# Mutating a minibinder against a shrimp C-type lectin domain

The starting design is a 69-residue, three-helix minibinder set against the putative C-type lectin domain family 4 member G from Penaeus. Every structure and binding outcome here comes from computation, and nothing has been measured.

Target: MRLTERPVLLDGLLSPPACSSPFAAIPMLEDLGCLYRSPTARNWNASREDCYRYGADLFVASTPEQFHVLKNHYYTANLRNVKWVGVIARNWLDGRLAVDVWNSGEPNGANDGTMCGVMVPSYLMDDRPCSNSYEYVCQANQTTT

Starting design: SLEEKMKRYLSQMSLEELEEYLEKNIDYVKDRIEADPEAPIRNPQHWRVPALMLAALKKEIAKKEKEQQ

This is the structural model for those sequences.
């Protein structure tokens, strides 16, 4: 998979490099690279494995703002189904504790590694059994190779 | 900044597209408030993005309406 690597030098004069199908750049989140929202439901591990097949992994927000922008994007695009993201045991896959993204009263599941994070576009994030099947969001690896 | 990204994104839209997008964003905020009316008070940080988007949309629409005069 190819990632977008060229800078935007003047709005409208240079197109950002295109993401490879089925991945796309998301408005206002171009610095995250390429994202894919799967219409097929899988459990969390199977969802992650599917992202791996594209050279990607489940979505990880670097800041709470990125999570909120993406959620707003899916809601206004009428893509409102619950979606797995890269949160397990209350941590993003990069090891950071997920903060400022949870629904009121969440996370309320057991803190034993069996609960994974879902984006709920009409609300916020919830933790749910990783064995449940939902749509998911893959993020293409942003290494500069 | 997010505000600059919003301005850039919205500036590419026609007045009709902006008005439709504003309606979708108003509906989003209304639905969330109806589901949990105390949420803006309890967790104001969760509302920064929708609030900035509504403000940016209203500003861009006003700008485009004046450009049509």
């Amino acid at each position: 998979m190819r990632l977008t690597e060229r800078p935007v030098l003047l709005d409208g004069l240079l197109s950002p490099p295109a993401c490879s199908s089925p991945f796309a750049a998301i408005p206002m989140l171009e610095d995250l690279g390429c994202l894919y929202r799967s219409p097929t439901a899988r459990n969390w591990n199977a969802s992650r494995e599917d992202c791996y097949r594209y050279g990607a992994d489940l979505f990880v927000a670097s800041t709470p703002e990125q999570f909120h922008v993406l959620k707003n994007h899916y809601y206004t695009a009428n893509l409102r189904n619950v979606k797995w993201v890269g949160v397990i045991a209350r941590n993003w896959l990069d090891g950071r504790l997920a903060v400022d993204v949870w629904n009121s009263g969440e996370p309320n599941g057991a803190n034993d590694g069996t609960m994974c994070g879902v984006m709920v576009p009409s609300y916020l994030m919830d933790d749910r059994p990783c064995s449940n099947s939902y749509e998911y969001v893959c993020q293409a690896n942003q290494t500069t190779t | 900044s997010l505000e600059e990204k919003m301005k850039r994104y919205l500036s590419q839209m026609s007045l009709e597209e902006l008005e439709e997008y504003l309606e979708k964003n108003i509906d989003y905020v209304k639905d969330r408030i109806e589901a949990d009316p105390e949420a803006p008070i309890r967790n104001p940080q969760h509302w920064r993005v929708p609030a900035l988007m509504l403000a940016a949309l209203k500003k861009e629409i006003a700008k485009k309406e004046k450009e049509q005069q």

The binder's first helix lies against the target's P27, M28 and D31, and also reaches E65 and V69. Its second helix runs along target K71, N72, Y75 and T76 toward Y123. Its third meets target M28, E65, H68, V69, D100 and L124.

Each mutant changes one binder residue in the current lead, the best design so far, and is compared with that lead. At first, the lead is the starting design.

## Y9V

Binder Y9, in the first helix, packs against target P27 and M28. Does valine tend to improve or spoil binding?

Prediction: It tends to spoil it. V9 keeps both contacts, but probably covers less of this nonpolar patch. New links from binder R8 to target E30 and binder R42 to target S104 do not compensate.

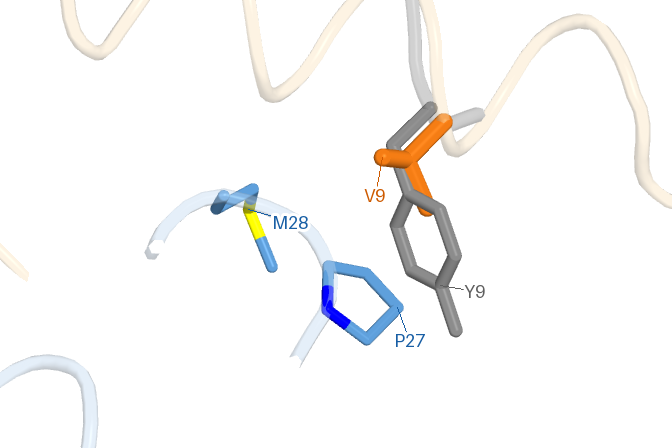
Y9V beside target P27 and M28, with the old side chain gray, the new one orange and target residues blue. The close-ups each come from a single predicted structure, whose polar contacts are dashed; the text counts only contacts that most of the models share.

## K5L

Binder K5, in the first helix, rests on target M28 and forms a salt bridge with target D31. Is leucine bad news for binding?

Prediction: Yes, binding suffers badly. No reliable pose emerges. Leucine could suit methionine but cannot pair with aspartate, so the lost charge is the likely cause.

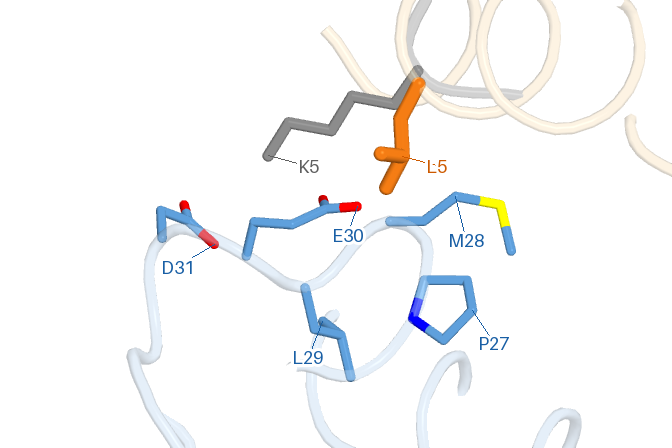
K5L near target M28 and D31.

## K24F

Binder K24, in the second helix, lies against target T76. Is phenylalanine predicted to strengthen or weaken binding?

Prediction: It weakens it greatly. The model cannot place this mutant with confidence. A bulky, rigid ring may fit poorly where a flexible lysine lies.

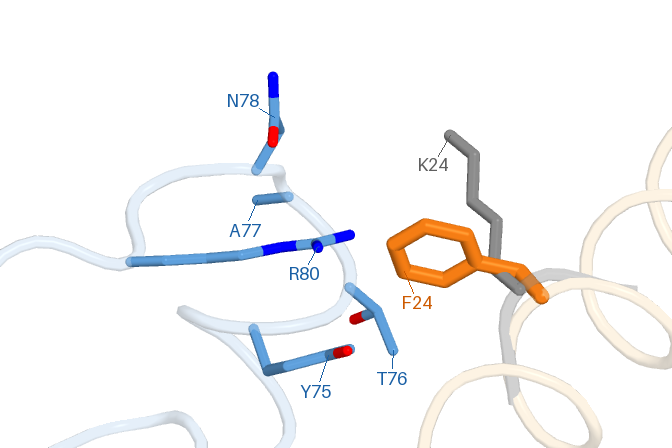
K24F near target Y75 and T76.

## L2V

Binder L2, at the start of the first helix, touches target E65 and V69. Would valine help or hurt binding?

Prediction: It hurts. V2 keeps target E65 but loses V69, probably because it is too short to reach. The hydrogen bond from binder R42 to target S104 appears again without rescuing the mutant.

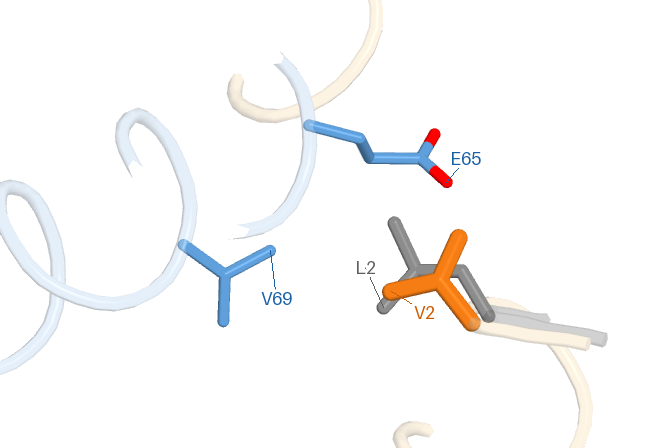
L2V with target E65 and V69.

## K24T

The lead still has lysine at position 24, against target T76. Is threonine bad news for binding?

Prediction: Yes, binding falls. T24 still touches T76, so the contacts do not explain the loss. Lysine's length, charge or greater preference for helices may matter.

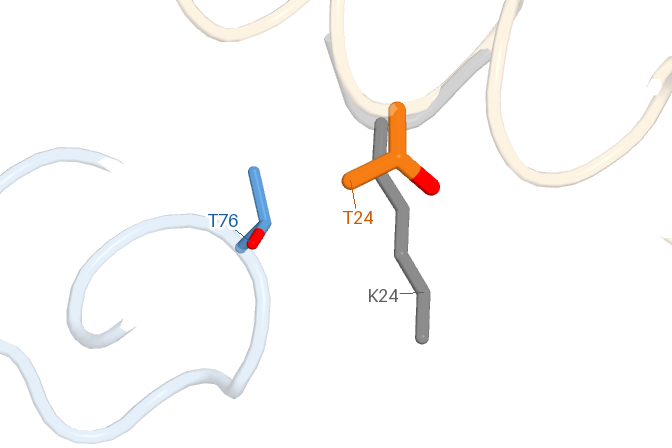
K24T beside target T76.

## R8K

Binder R8, in the first helix, has no lasting contact with the target. Does lysine strengthen or weaken predicted binding?

Prediction: Neither; it stays about the same. K8 makes no lasting contact either, and keeping the charge at such a position probably disturbs little. The lead retains arginine.

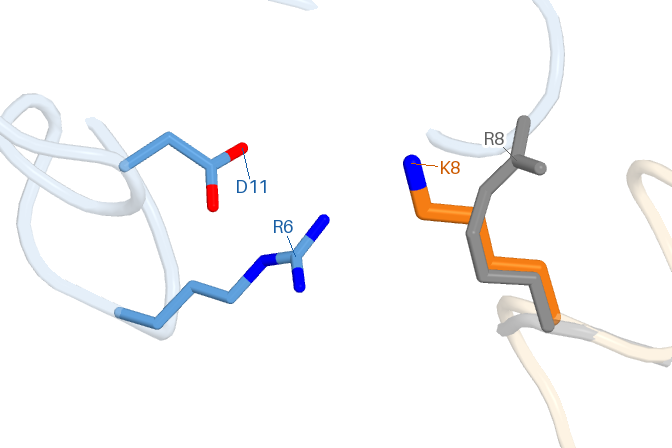
R8K with target R6 and D11.

## V49L

Binder V49, in the third helix, sits against target H68 and V69. Does leucine tend to improve or spoil binding?

Prediction: It spoils it severely. The mutant has no dependable pose. Both side chains are hydrophobic, which suggests that leucine's extra size or different branching is the trouble.

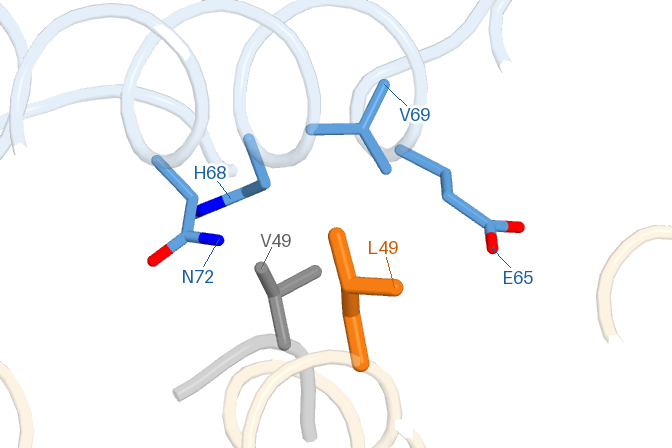
V49L near target H68 and V69.

## Y9E

Binder Y9 covers target P27 and M28. Is glutamate here bad news for binding?

Prediction: Yes, very bad news. How the mutant would dock is uncertain. A carboxylate is a poor partner for proline and methionine, and nearby target E30 may repel it.

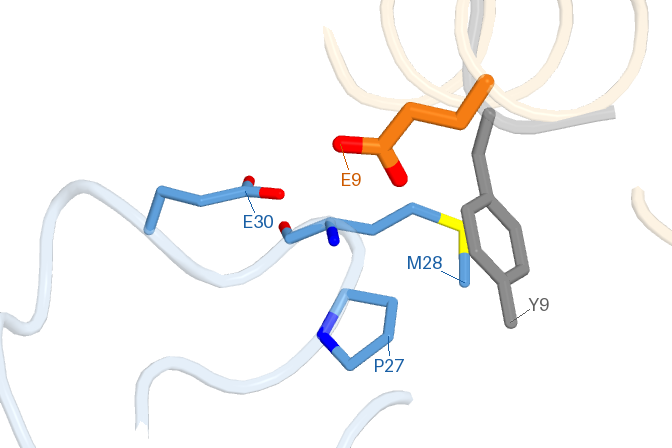
Y9E near target P27, M28 and E30.

## K24H

Histidine offers a small polar ring in place of binder K24, which leans on target T76. Is it predicted to strengthen or weaken binding?

Prediction: It weakens it. H24 keeps the T76 contact, and binder R42 gains its bond to target S104. Those contacts leave the decline unexplained, though histidine is shorter than lysine and mostly uncharged.

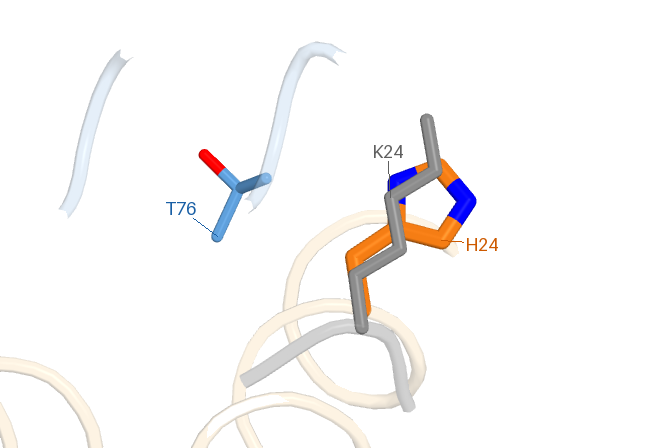
K24H beside target T76.

## Y9H

Histidine keeps a ring where binder Y9 meets target P27 and M28. Does it help or hurt binding?

Prediction: It hurts. H9 touches both residues, but its smaller, more polar ring is probably a poorer match for their nonpolar surfaces.

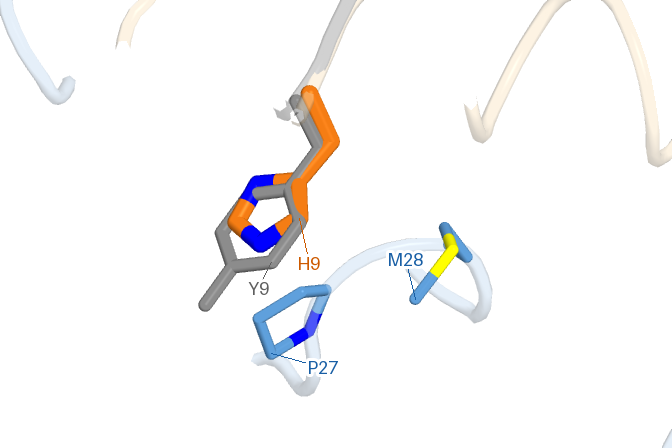
Y9H beside target P27 and M28.

## N25K

Binder N25, in the second helix, forms a hydrogen bond with target N72. Is lysine bad news for binding?

Prediction: Yes, binding drops sharply. No convincing pose is found. Asparagine's compact amide can both donate and accept hydrogen bonds, whereas lysine only donates and may be too long for this spot.

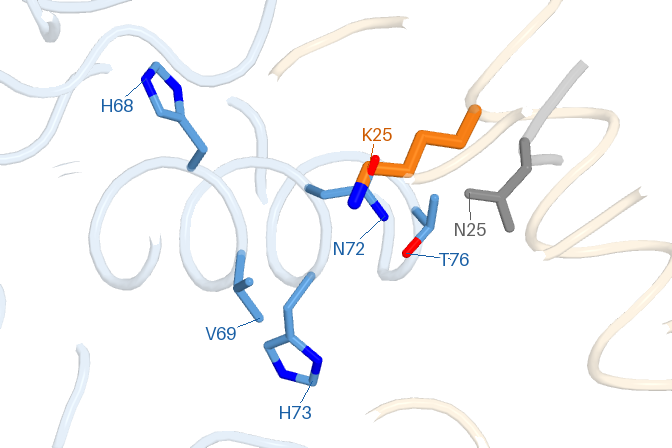
N25K near target H68, N72 and T76.

## K5F

Binder K5 engages both M28 and D31 of the target. Is phenylalanine predicted to strengthen or weaken binding?

Prediction: It weakens it greatly. The mutant's placement is unreliable. Aromatic rings often pack well with methionine, but that apparently cannot replace the salt bridge.

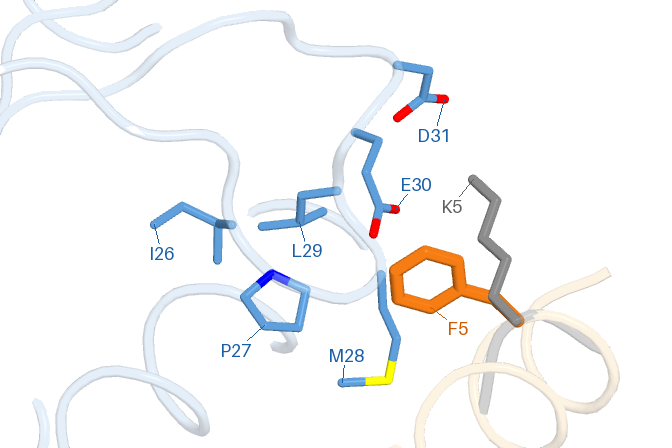
K5F near target M28 and D31.

## N25Y

Tyrosine puts a hydroxyl-bearing ring in place of binder N25, the partner of target N72. Does it tend to improve or spoil binding?

Prediction: It tends to spoil it. Y25 keeps the hydrogen bond and also packs on N72. Binder R32 and D36 gain contact with target Y123, D36 with a hydrogen bond. More contacts need not mean a better fit, and the site may simply prefer a compact residue.

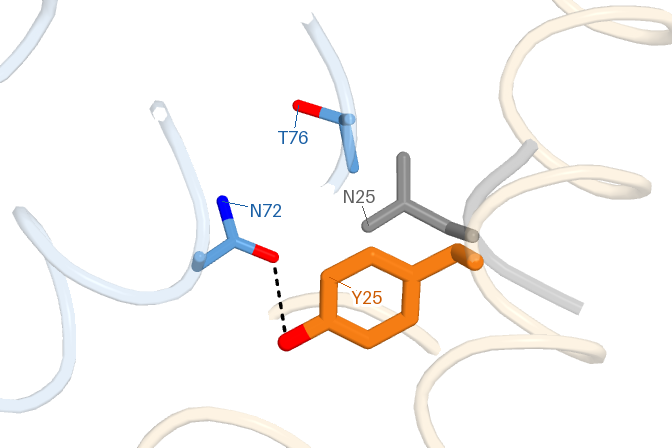
N25Y with target N72 and T76.

## K24N

Asparagine is a short, neutral alternative to binder K24 beside target T76. Is it bad news for binding?

Prediction: Yes, binding suffers. N24 retains the contact, as threonine and histidine do. Touching T76 seems insufficient without lysine's long chain or charge.

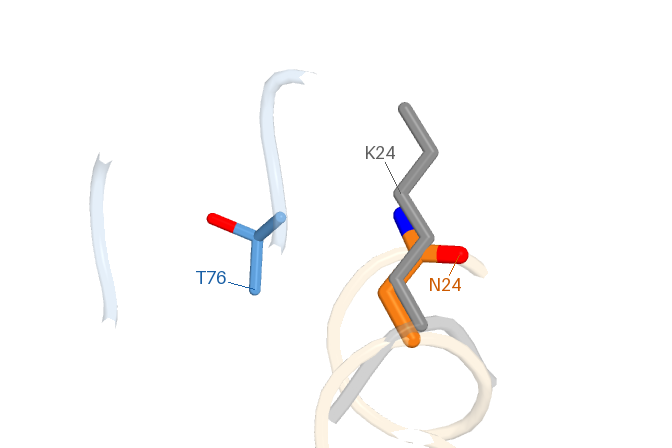
K24N beside target T76.

## A35K

Binder A35, at the end of the second helix, touches target Y123. Is lysine predicted to strengthen or weaken binding?

Prediction: It strengthens it, and A35K becomes the current lead. K35 packs against target S122 as well as Y123, while binder D36 now rests on Y123 and hydrogen-bonds to it. The longer side chain probably covers loop surface that alanine cannot reach.

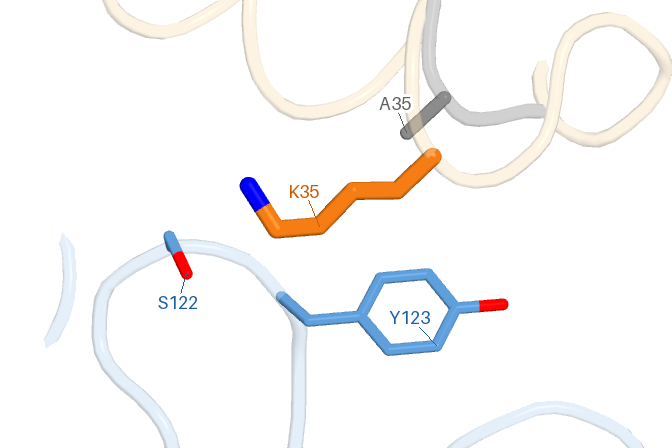
A35K with target S122 and Y123.

## K5Y

In the current lead, which carries A35K, binder K5 still meets target M28 and D31. Does tyrosine help or hurt binding?

Prediction: It hurts badly. As with leucine and phenylalanine, no trustworthy pose results. All three remove the positive charge, and a hydroxyl seems no substitute opposite target D31.

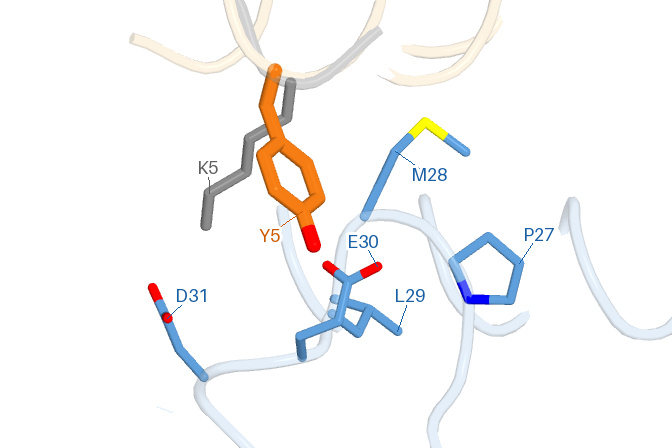
K5Y near target M28 and D31.

## A39E

Binder A39, in the loop between the second and third helices, has no stable target contact. Is glutamate bad news for binding?

Prediction: No, good news: binding rises, and A35K/A39E becomes the current lead. E39 only grazes target L124, which hardly explains the gain. An effect on the binder's own loop is possible.

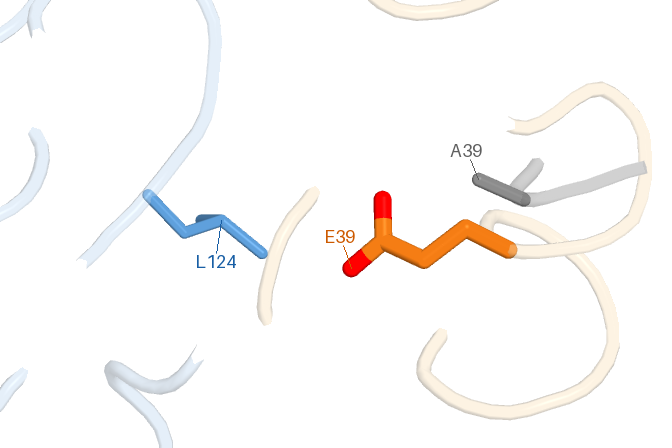
A39E near target L124.

## K24W

Tryptophan brings the largest ring system to the spot where binder K24 meets target T76. Is it predicted to strengthen or weaken binding?

Prediction: It weakens it greatly. The model settles on no credible pose. Together with phenylalanine, this suggests that large hydrophobic rings suit the position even less than shorter polar residues do.

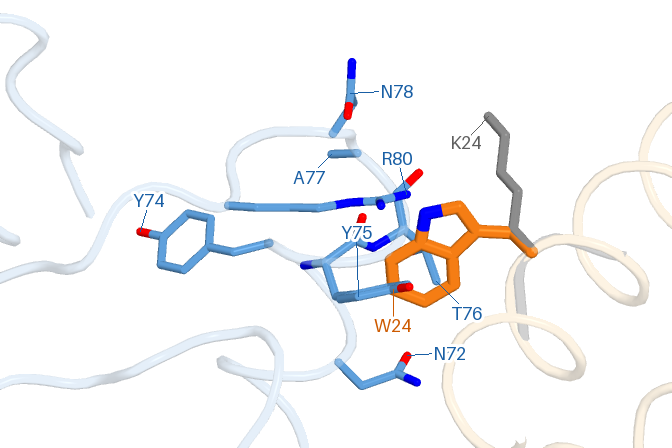
K24W near target Y75 and T76.

## Y9F

Phenylalanine removes only the hydroxyl from binder Y9, which lies on target P27 and M28. Does it tend to improve or spoil binding?

Prediction: It seems to do neither. F9 keeps both contacts, suggesting that the six-membered ring matters more than the hydroxyl. The current lead keeps tyrosine.

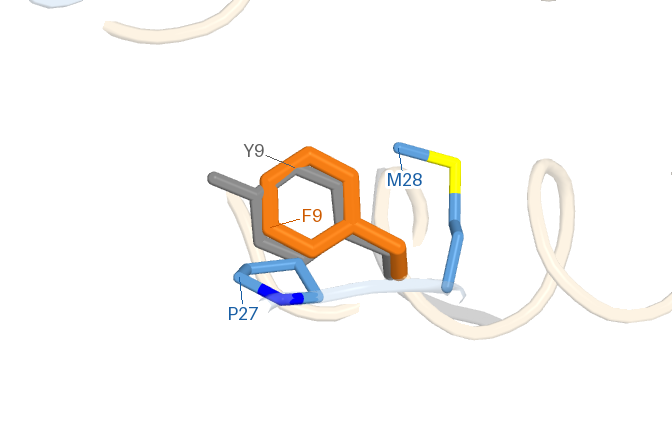
Y9F beside target P27 and M28.

## The resulting design

The best design overall is A35K/A39E, predicted to bind far better than the start, with a confidently modelled interface.

Final design: SLEEKMKRYLSQMSLEELEEYLEKNIDYVKDRIEKDPEEPIRNPQHWRVPALMLAALKKEIAKKEKEQQ

It retains the starting contacts and adds binder K35 against target S122, binder R32 and D36 against Y123, and packing of binder D31 on Y75. Binder R42 and Q45 also form hydrogen bonds to target S104 and D100, respectively.

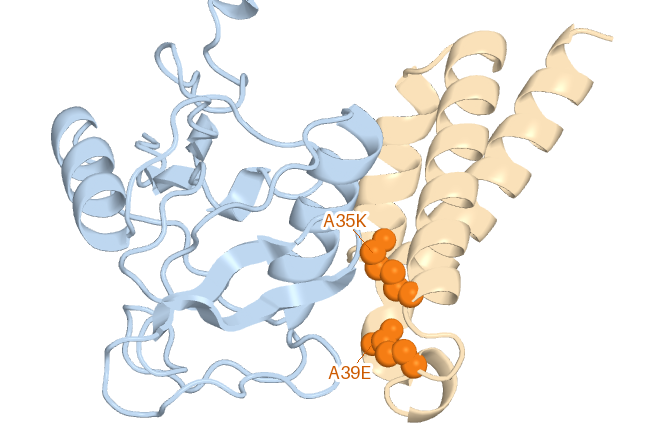
The final complex, with the target pale blue, the binder pale orange and the A35K/A39E side chains as orange spheres.

## What this target wants

On the binder's first helix, the predictions favor leucine at position 2 to reach target V69, lysine at 5 to pair with target D31, and tyrosine or phenylalanine at 9 over target P27 and M28. Further along, they favor lysine at 24 against target T76, asparagine at 25 for target N72, and compact valine at 49 against target H68 and V69. The predicted gains come from lysine at 35, over target S122 and Y123, and glutamate at 39, for reasons that remain unclear.

Binder M6, Y21, Y28, D31, H46, R48 and M53 also carry the modelled interface, but no mutant tests them.

The predictions argue against shortening position 2, losing the charge at 5, putting small or acidic residues at 9, and enlarging 25 or 49. They also disfavor every replacement tried at 24, especially large hydrophobic rings.